The target is a ribosomal protein eL8/eL30/eS12/Gadd45 domain-containing protein from Bacillota.

Target sequence: MQKLLNMLGLCARAGRLTTGEKACLDKIRSGGAYVALLDGASAKNAVKSITDACTYHEVPLIRTPEYALGDAIGKPGRMACVVTDEGFAKSIIKIYQSI

Starting nanobody, numbered sequentially along the chain: QVQLVESGGGLVQAGGSLRLSCAASGRTSSIFTMGWFRQAPGKEREIVGAISSSSGRTYYADSVRGRVTISRDYAQNTVYLQMNSLKPEDTAVYYCAASPVLFLEGVIPEEDVGYWGQGTQVTVSS

Predicted complex (target, then binder):
Amino acid sequence: MQKLLNMLGLCARAGRLTTGEKACLDKIRSGGAYVALLDGASAKNAVKSITDACTYHEVPLIRTPEYALGDAIGKPGRMACVVTDEGFAKSIIKIYQSI
Amino acid sequence: QVQLVESGGGLVQAGGSLRLSCAASGRTSSIFTMGWFRQAPGKEREIVGAISSSSGRTYYADSVRGRVTISRDYAQNTVYLQMNSLKPEDTAVYYCAASPVLFLEGVIPEEDVGYWGQGTQVTVSS
């Protein structure tokens, strides 16, 4: 898990990460998201919205430990993000599936 | 975009066995976890178990652990629930569920389910 969170931090610094529920939904709906991440503490309504969008637009979804996402990307309190670069997304998925 | 069709439900005597099937059709490439939920009369819907599409890892709820097995036929996009040593408390509607969430550990909350099947009734008589 920590290797995943470190990669998210690198992704954020490289400018390849969009945060915030509405911005994430917009990216997922436009085809600009390659993987979505939701914090384990995300509110049920936000989880439902992002999950429905990921389902419809065929975007894989990862759940992080509670309160870990915002800290990893340098934006404490953020509950959702999407990776906007295919290379980073493939690396993140590969790390996650090896856990 | 994805349809889930359950089959194999019915009436069975206590101590008996039953195998449920869930066939997924349509655009299934976004389905990373499949599982089974059940809802008994007067109760909330609860997870029975789940299987990862990529790793084959399985999860089972404590209430059914040791009595059920989930397996998947990747070529046919079908997941199975083999239930053994059935008890009257296993009487419920069983729902197939599919999710874009990559399975890691633990329970899949209902809000993370992307697609539900119609449900199939399992009745266990004493």
């Amino acid at each position: 898990m920590q290797k995943l969170l470190n990669m998210l931090g690198l992704c954020a610094r490289a400018g390849r990460l969009t945060t915030g529920e509405k911005a994430c939904l917009d990216k997922i709906r436009s085809g600009g998201a390659y993987v979505a991440l939701l914090d384990g503490a995300s509110a049920k309504n936000a989880v439902k919205s992002i999950t429905d969008a990921c389902t419809y637009h065929e975007v894989p979804l990862i759940r992080t430990p509670e309160y870990a996402l915002g800290d990893a990307i340098g934006k404490p309190g953020r509950m959702a993000c999407v990776v906007t670069d295919e290379g980073f997304a493939k690396s993140i998925i590969k790390i996650y599936q090896s856990i | 975009q994805v349809q889930l069709v359950e089959s194999g439900g019915g009436l069975v005597q206590a101590g008996g066995s039953l195998r449920l099937s869930c066939a997924a059709s349509g655009r299934t490439s976004s389905i990373f976890t499949m599982g089974w939920f059940r809802q008994a009369p007067g109760k909330e819907r609860e997870i029975v178990g789940a299987i990862s599409s990529s790793s084959g890892r399985t999860y089972y709820a404590d209430s059914v652990r040791g009595r059920v097995t989930i397996s998947r036929d990747y070529a046919q996009n079908t997941v199975y629930l083999q239930m053994n040593s059935l008890k009257p408390e296993d009487t419920a509607v069983y729902y197939c569920a599919a999710s874009p969430v990559l399975f890691l550990e633990g329970v899949i909350p209902e809000e993370d389910v992307g697609y539900w099947g119609q449900g199939t009734q399992v009745t266990v008589s004493s």

All structures here are models, so every effect on binding is a prediction, not a measurement.

p.Leu104Gln in the binder likely makes a better binder than the starting design. In CDR3, leucine lies against target Tyr96 and Ile99, while glutamine keeps Tyr96 and meets Gln97 instead. A polar side chain may suit this partly polar helix end. The candidate becomes the baseline.

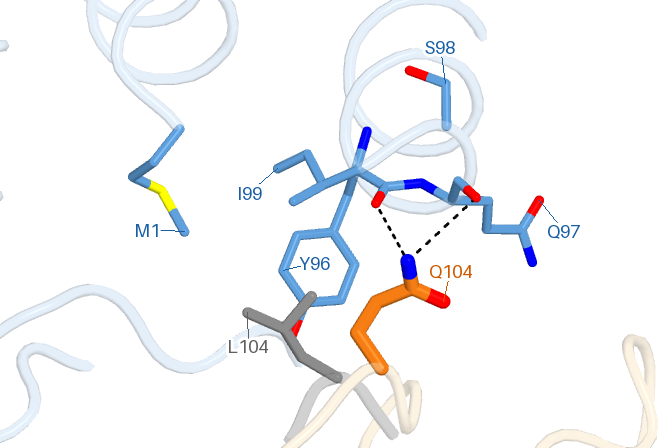
p.Leu104Gln near target Tyr96, Gln97 and Ile99, with the old side chain gray, the new one orange and target residues blue. These views use one predicted model apiece and draw its polar contacts as dashes; the discussion ignores those that don't recur across predictions.

Due to p.Pro100His, the predicted interaction is severely undermined. This CDR3 proline nestles against Thr51, Cys54 and Thr55 on a target helix and shares a backbone hydrogen bond with Leu61 on a target strand. With histidine the binder cannot be placed reliably, perhaps because the larger ring fits poorly there. The baseline stands.

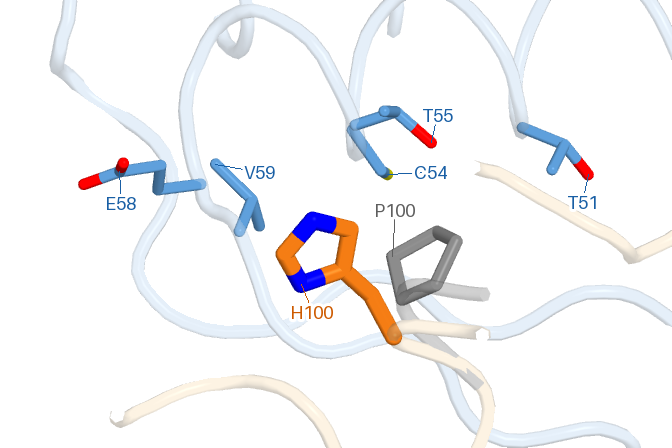
p.Pro100His beside target Thr51, Cys54 and Thr55.

Under p.Arg57Leu, modeled binding to the target is worse. The CDR2 arginine hydrogen-bonds to the backbone of target Ile99, which a leucine side chain cannot do, and leucine finds no lasting contact. A new bond from the binder's Glu111 backbone to target Thr51 apparently does not compensate. Arg57 stays.

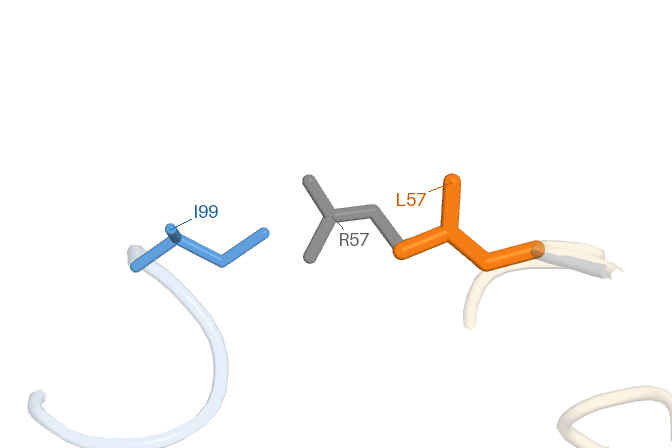
p.Arg57Leu near target Ile99.

Status of p.Phe32Met + p.Pro100Met: predicted affinity is diminished versus the baseline. In CDR1, Phe32 rests on target Pro60, which methionine only grazes. Met100 keeps the backbone bond to target Leu61 and the Thr55 contact, but trades Thr51 and Cys54 for Glu58 and Val59. Binder Leu102 also gains target Gln97. Either swap could carry the cost, and both are dropped.

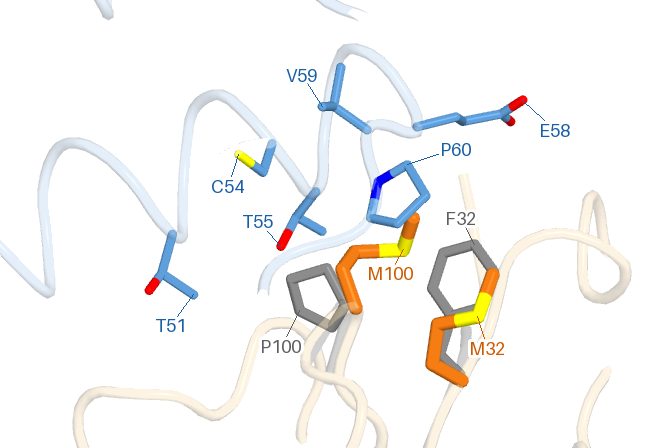
p.Phe32Met + p.Pro100Met with target Thr51, Cys54, Thr55, Glu58, Val59 and Pro60.

p.Ser30Pro + p.Phe32Val likely gives a poorer binder than the baseline. These CDR1 positions lose their hold on target Glu58 and Pro60, respectively. Binder Gln1 also leaves target Tyr56, and binder Glu111 leaves target Lys44. Valine may be too short and proline may reshape the loop, but their effects cannot be separated. Neither is kept.

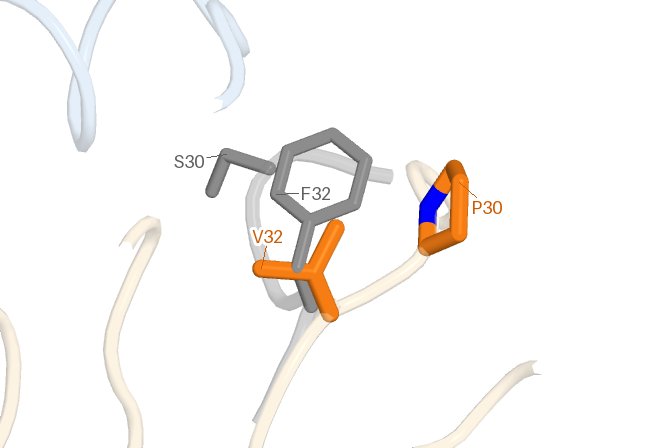
p.Ser30Pro + p.Phe32Val, with the old binder laid onto the new pose and no target residue near enough to draw.

Due to p.Phe32Leu + p.Glu111Pro, the modeled interaction is undermined. Leu32 still meets target Pro60. In CDR3, Pro111 retains target Lys44 and Val47, adds Lys48 and makes a backbone hydrogen bond to Thr51, while binder Leu102 loses target Pro60. The contacts do not clearly explain the decline, though removing a negative charge near the target's lysines could contribute. The baseline is unchanged.

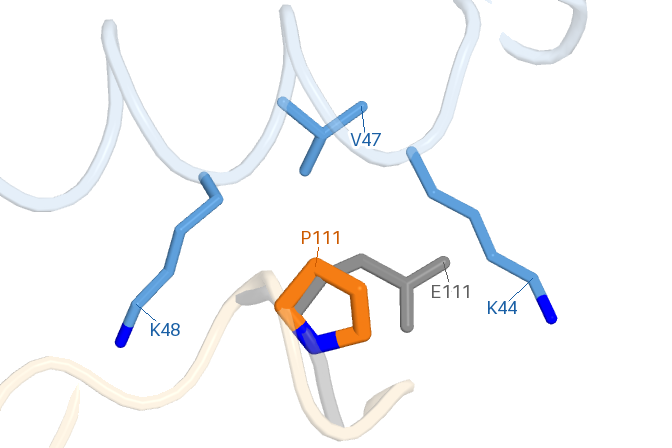
p.Glu111Pro beside target Lys44, Val47 and Lys48.

Under p.Val113Ala, predicted binding is much worse. This CDR3 valine only brushes target Lys48 and Thr51, yet the alanine candidate has no dependable bound arrangement. Such light contact does not account for the loss, so valine may instead support the loop's shape. Val113 stays.

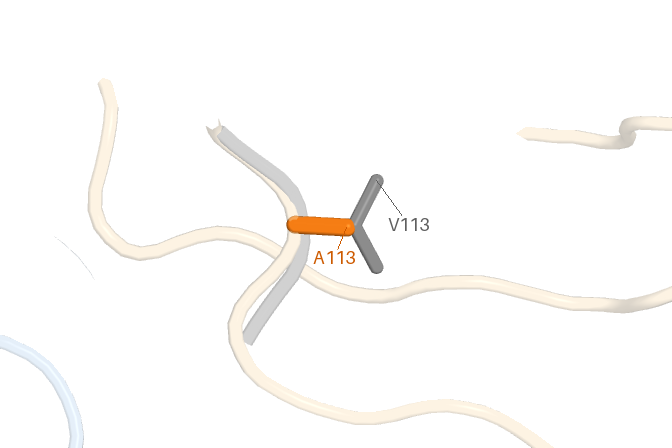
p.Val113Ala, with no target residue near enough to draw.

Status of p.Pro100Lys + p.Asp112Trp: computed affinity falls far below the baseline. The pair replaces the compact proline at the target helix and removes CDR3 Asp112, which forms a salt bridge with target Arg63 and a hydrogen bond to Thr51. No trustworthy complex emerges. Added bulk or the lost charge pairing could be responsible, and both swaps are discarded.

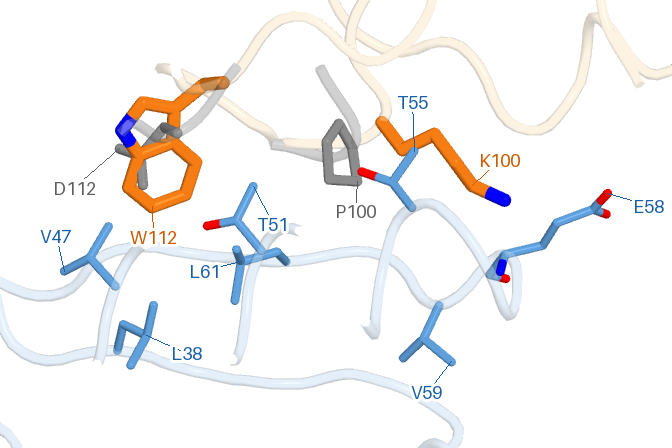
p.Pro100Lys + p.Asp112Trp near target Val47, Thr51, Thr55 and Leu61.

p.Leu102Ala + p.Tyr115Pro likely makes a far poorer binder. In CDR3, Leu102 sits among target Pro60, Ile62, Ile93 and Tyr96, with its backbone bonded to Leu61 and Tyr96, while Tyr115 leans on target Thr55. The candidate's placement is uncertain. Alanine would leave much of that hydrophobic patch uncovered, although the proline may also disturb the loop's base. The baseline holds.

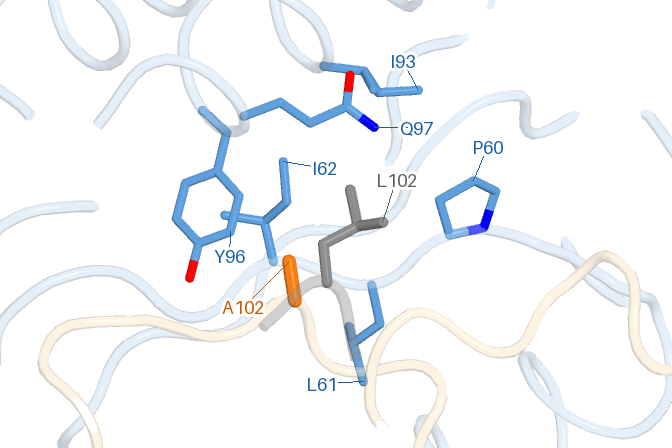
p.Leu102Ala among target Pro60, Ile62, Ile93 and Tyr96.

Due to p.Ser30Lys + p.Gln104Leu, the predicted interaction is weakened. Lys30 touches target Glu58 as serine does, without forming a salt bridge. Leu104 returns from target Gln97 to Ile99, and binder Arg57 loses its bond to the Ile99 backbone. The result agrees with the earlier preference for glutamine over leucine and leaves lysine's own effect unknown. Neither swap is retained.

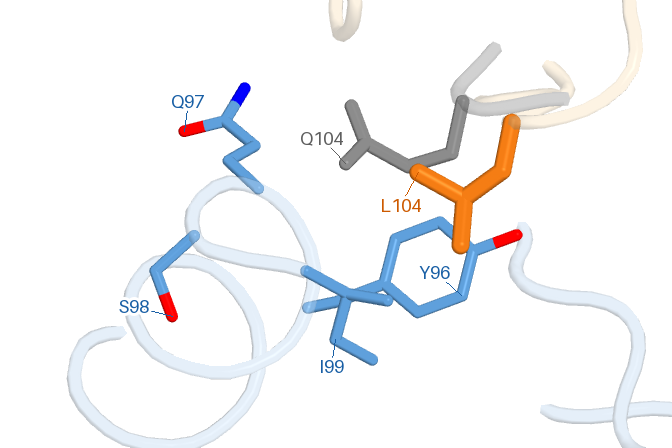
p.Gln104Leu beside target Tyr96, Gln97 and Ile99.

Under p.Ser54Tyr + p.Pro100Ile, modeled binding is much worse. Ser54 in CDR2 hydrogen-bonds to target Gln97 in the baseline, and Pro100 fits against the target helix. With larger side chains at both sites, the binder has no convincing position on the target. Crowding at either is plausible, and the pair is set aside.

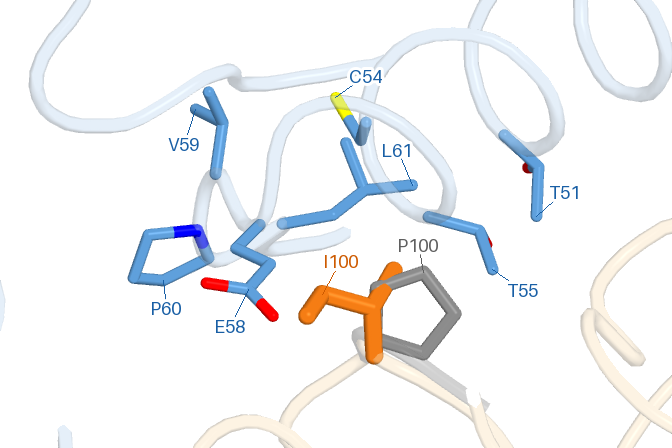
p.Pro100Ile near target Thr51, Cys54, Thr55 and Leu61.

Status of p.Pro100Leu: predicted affinity is greatly diminished. Proline's contacts with target Thr51, Cys54, Thr55 and Leu61 give way to a complex too uncertain to interpret. Leucine, like histidine, produces this result alone, which suggests that hydrophobicity is insufficient and that proline's compact shape or rigid backbone matters. Pro100 stays.

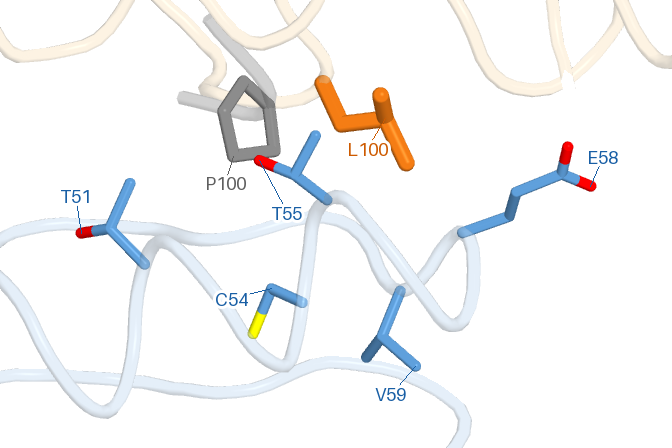
p.Pro100Leu beside target Thr51, Cys54 and Thr55.

p.Ser54Arg + p.Gln104Leu likely yields a poorer binder than the baseline. Arg54 lies against target Gln97 but lacks serine's hydrogen bond. Leu104 again exchanges target Gln97 for Ile99, and binder Leu102 loses target Pro60. Since leucine at 104 is already disfavored on its own, the decline cannot be assigned to arginine. The baseline remains.

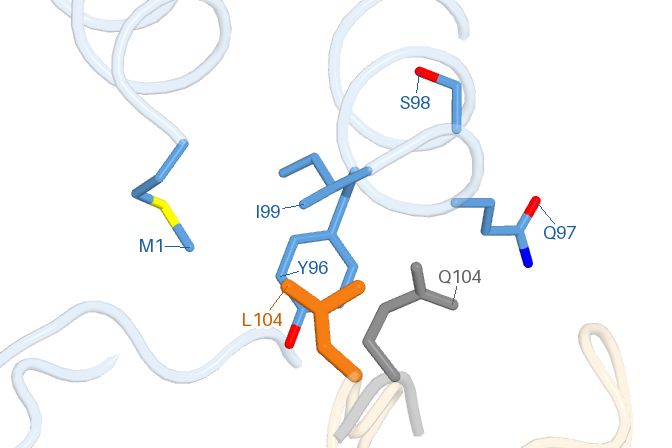
p.Gln104Leu near target Tyr96, Gln97 and Ile99.

Due to p.Gln104Gly + p.Pro109Leu, the predicted interaction is reinforced. Gly104 gives up target Gln97 and scarcely reaches Tyr96, while Leu109, also in CDR3, loses proline's faint contact with target Arg63. The binder's Glu111 backbone gains a hydrogen bond to target Thr51, and binder Arg57 loses its bond to target Ile99. These contacts do not explain the gain, though both swaps could free the loop to settle differently. The candidate becomes the baseline.

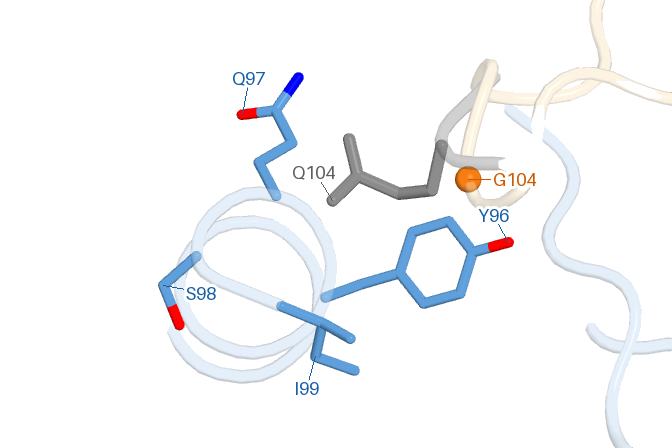
p.Gln104Gly beside target Tyr96 and Gln97.

Under p.Asp112Glu, modeled binding is better. Glutamate keeps the salt bridge to target Arg63 and now also lies along that side chain, while neighboring binder Glu111 gains target Lys48. The extra methylene probably lets the same charge reach its partner with a closer fit. This swap joins the baseline.

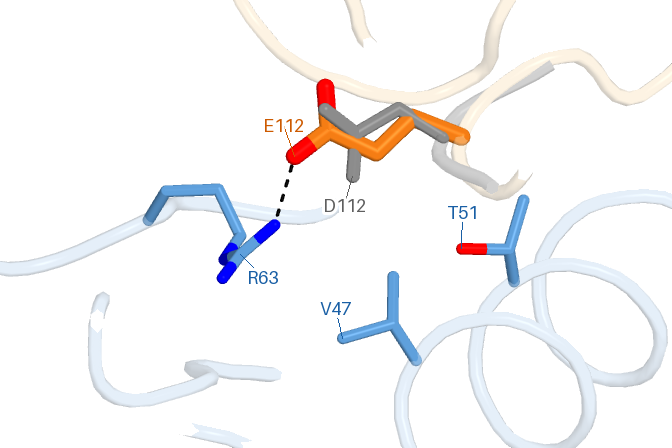
p.Asp112Glu with target Val47, Thr51 and Arg63.

Status of p.Ser30Gly + p.Val101Leu: predicted affinity is improved over the baseline. Gly30 keeps only a glancing contact with target Glu58, but binder Ser29 now hydrogen-bonds to it. In CDR3, Leu101 extends valine's contact with target Leu61 to include Ile62. Fuller hydrophobic coverage, an adjusted CDR1 or both may help, and the two swaps are carried forward.

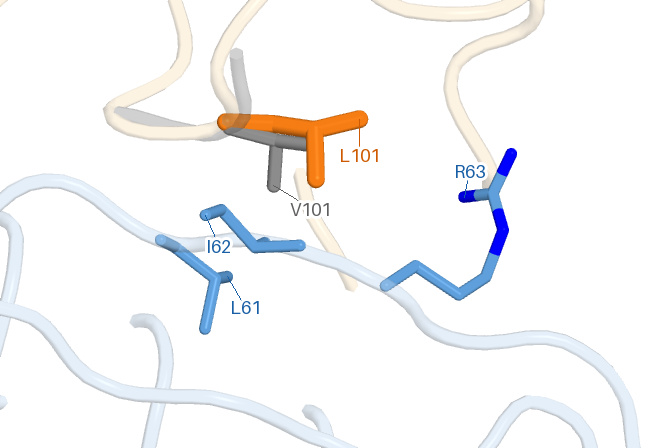
p.Val101Leu along target Leu61, Ile62 and Arg63.

p.Leu101Asp + p.Glu112Gln likely makes a much poorer binder. Asp101 loses target Ile62 and only skims Leu61 and Arg63. Gln112 replaces the salt bridge to target Arg63 with a hydrogen bond. A charge beside hydrophobic residues and a neutralized ion pair are both plausible costs, and neither swap is kept.

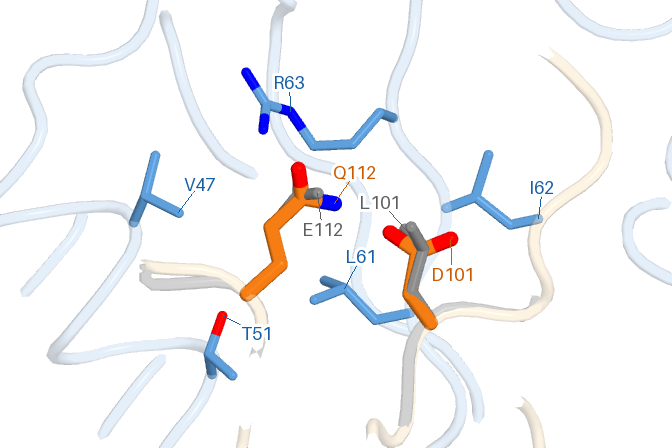
p.Leu101Asp + p.Glu112Gln near target Leu61, Ile62 and Arg63.

The best design overall carries p.Ser30Gly + p.Val101Leu + p.Gln104Gly + p.Pro109Leu + p.Asp112Glu, with position 104 originally a leucine. It is predicted to bind far better than the starting nanobody, and its interface is modeled with confidence.

Final sequence: QVQLVESGGGLVQAGGSLRLSCAASGRTSGIFTMGWFRQAPGKEREIVGAISSSSGRTYYADSVRGRVTISRDYAQNTVYLQMNSLKPEDTAVYYCAASPLLFGEGVILEEEVGYWGQGTQVTVSS

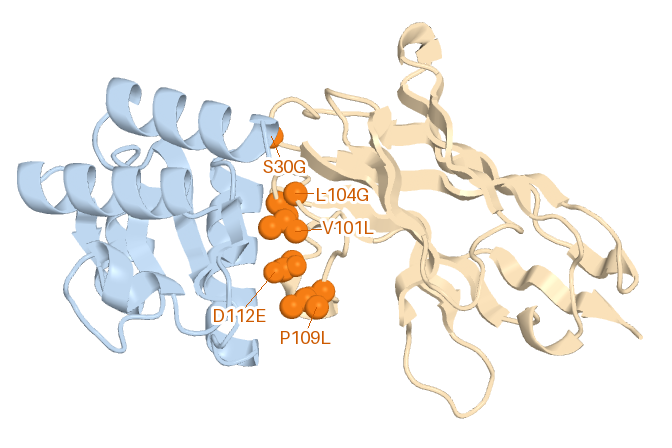
The whole final complex, with the target pale blue, the binder pale orange and side chains that differ from the start as orange spheres.

The predictions favor a binder whose CDR3 pairs with the target strand at Leu61 through the backbones of positions 100 and 102. They favor proline at 100 against the target's Thr51, Cys54 and Thr55, with hydrophobic leucines at 101 and 102 covering the strand and the patch formed by target Pro60, Ile93 and Tyr96. Target Arg63 is best met by an acid at binder position 112, with glutamate preferred to aspartate, and binder Leu109 also rests against it in the final model. Binder Glu111 and Tyr115 line the target helix from Lys44 to Thr55. In CDR1, Phe32 covers target Pro60, while Arg27 and Ser29 supply charged and polar partners for target Glu58.

The clearest things to avoid are larger residues at binder position 100, alanine in place of Val113, and leucine at 104, where the better designs carry glutamine or glycine. Arg57 is preferred to leucine, although its target contact does not persist. The predictions also discourage replacing Phe32, shrinking Leu102, charging position 101 and neutralizing position 112, but that evidence comes only from paired swaps.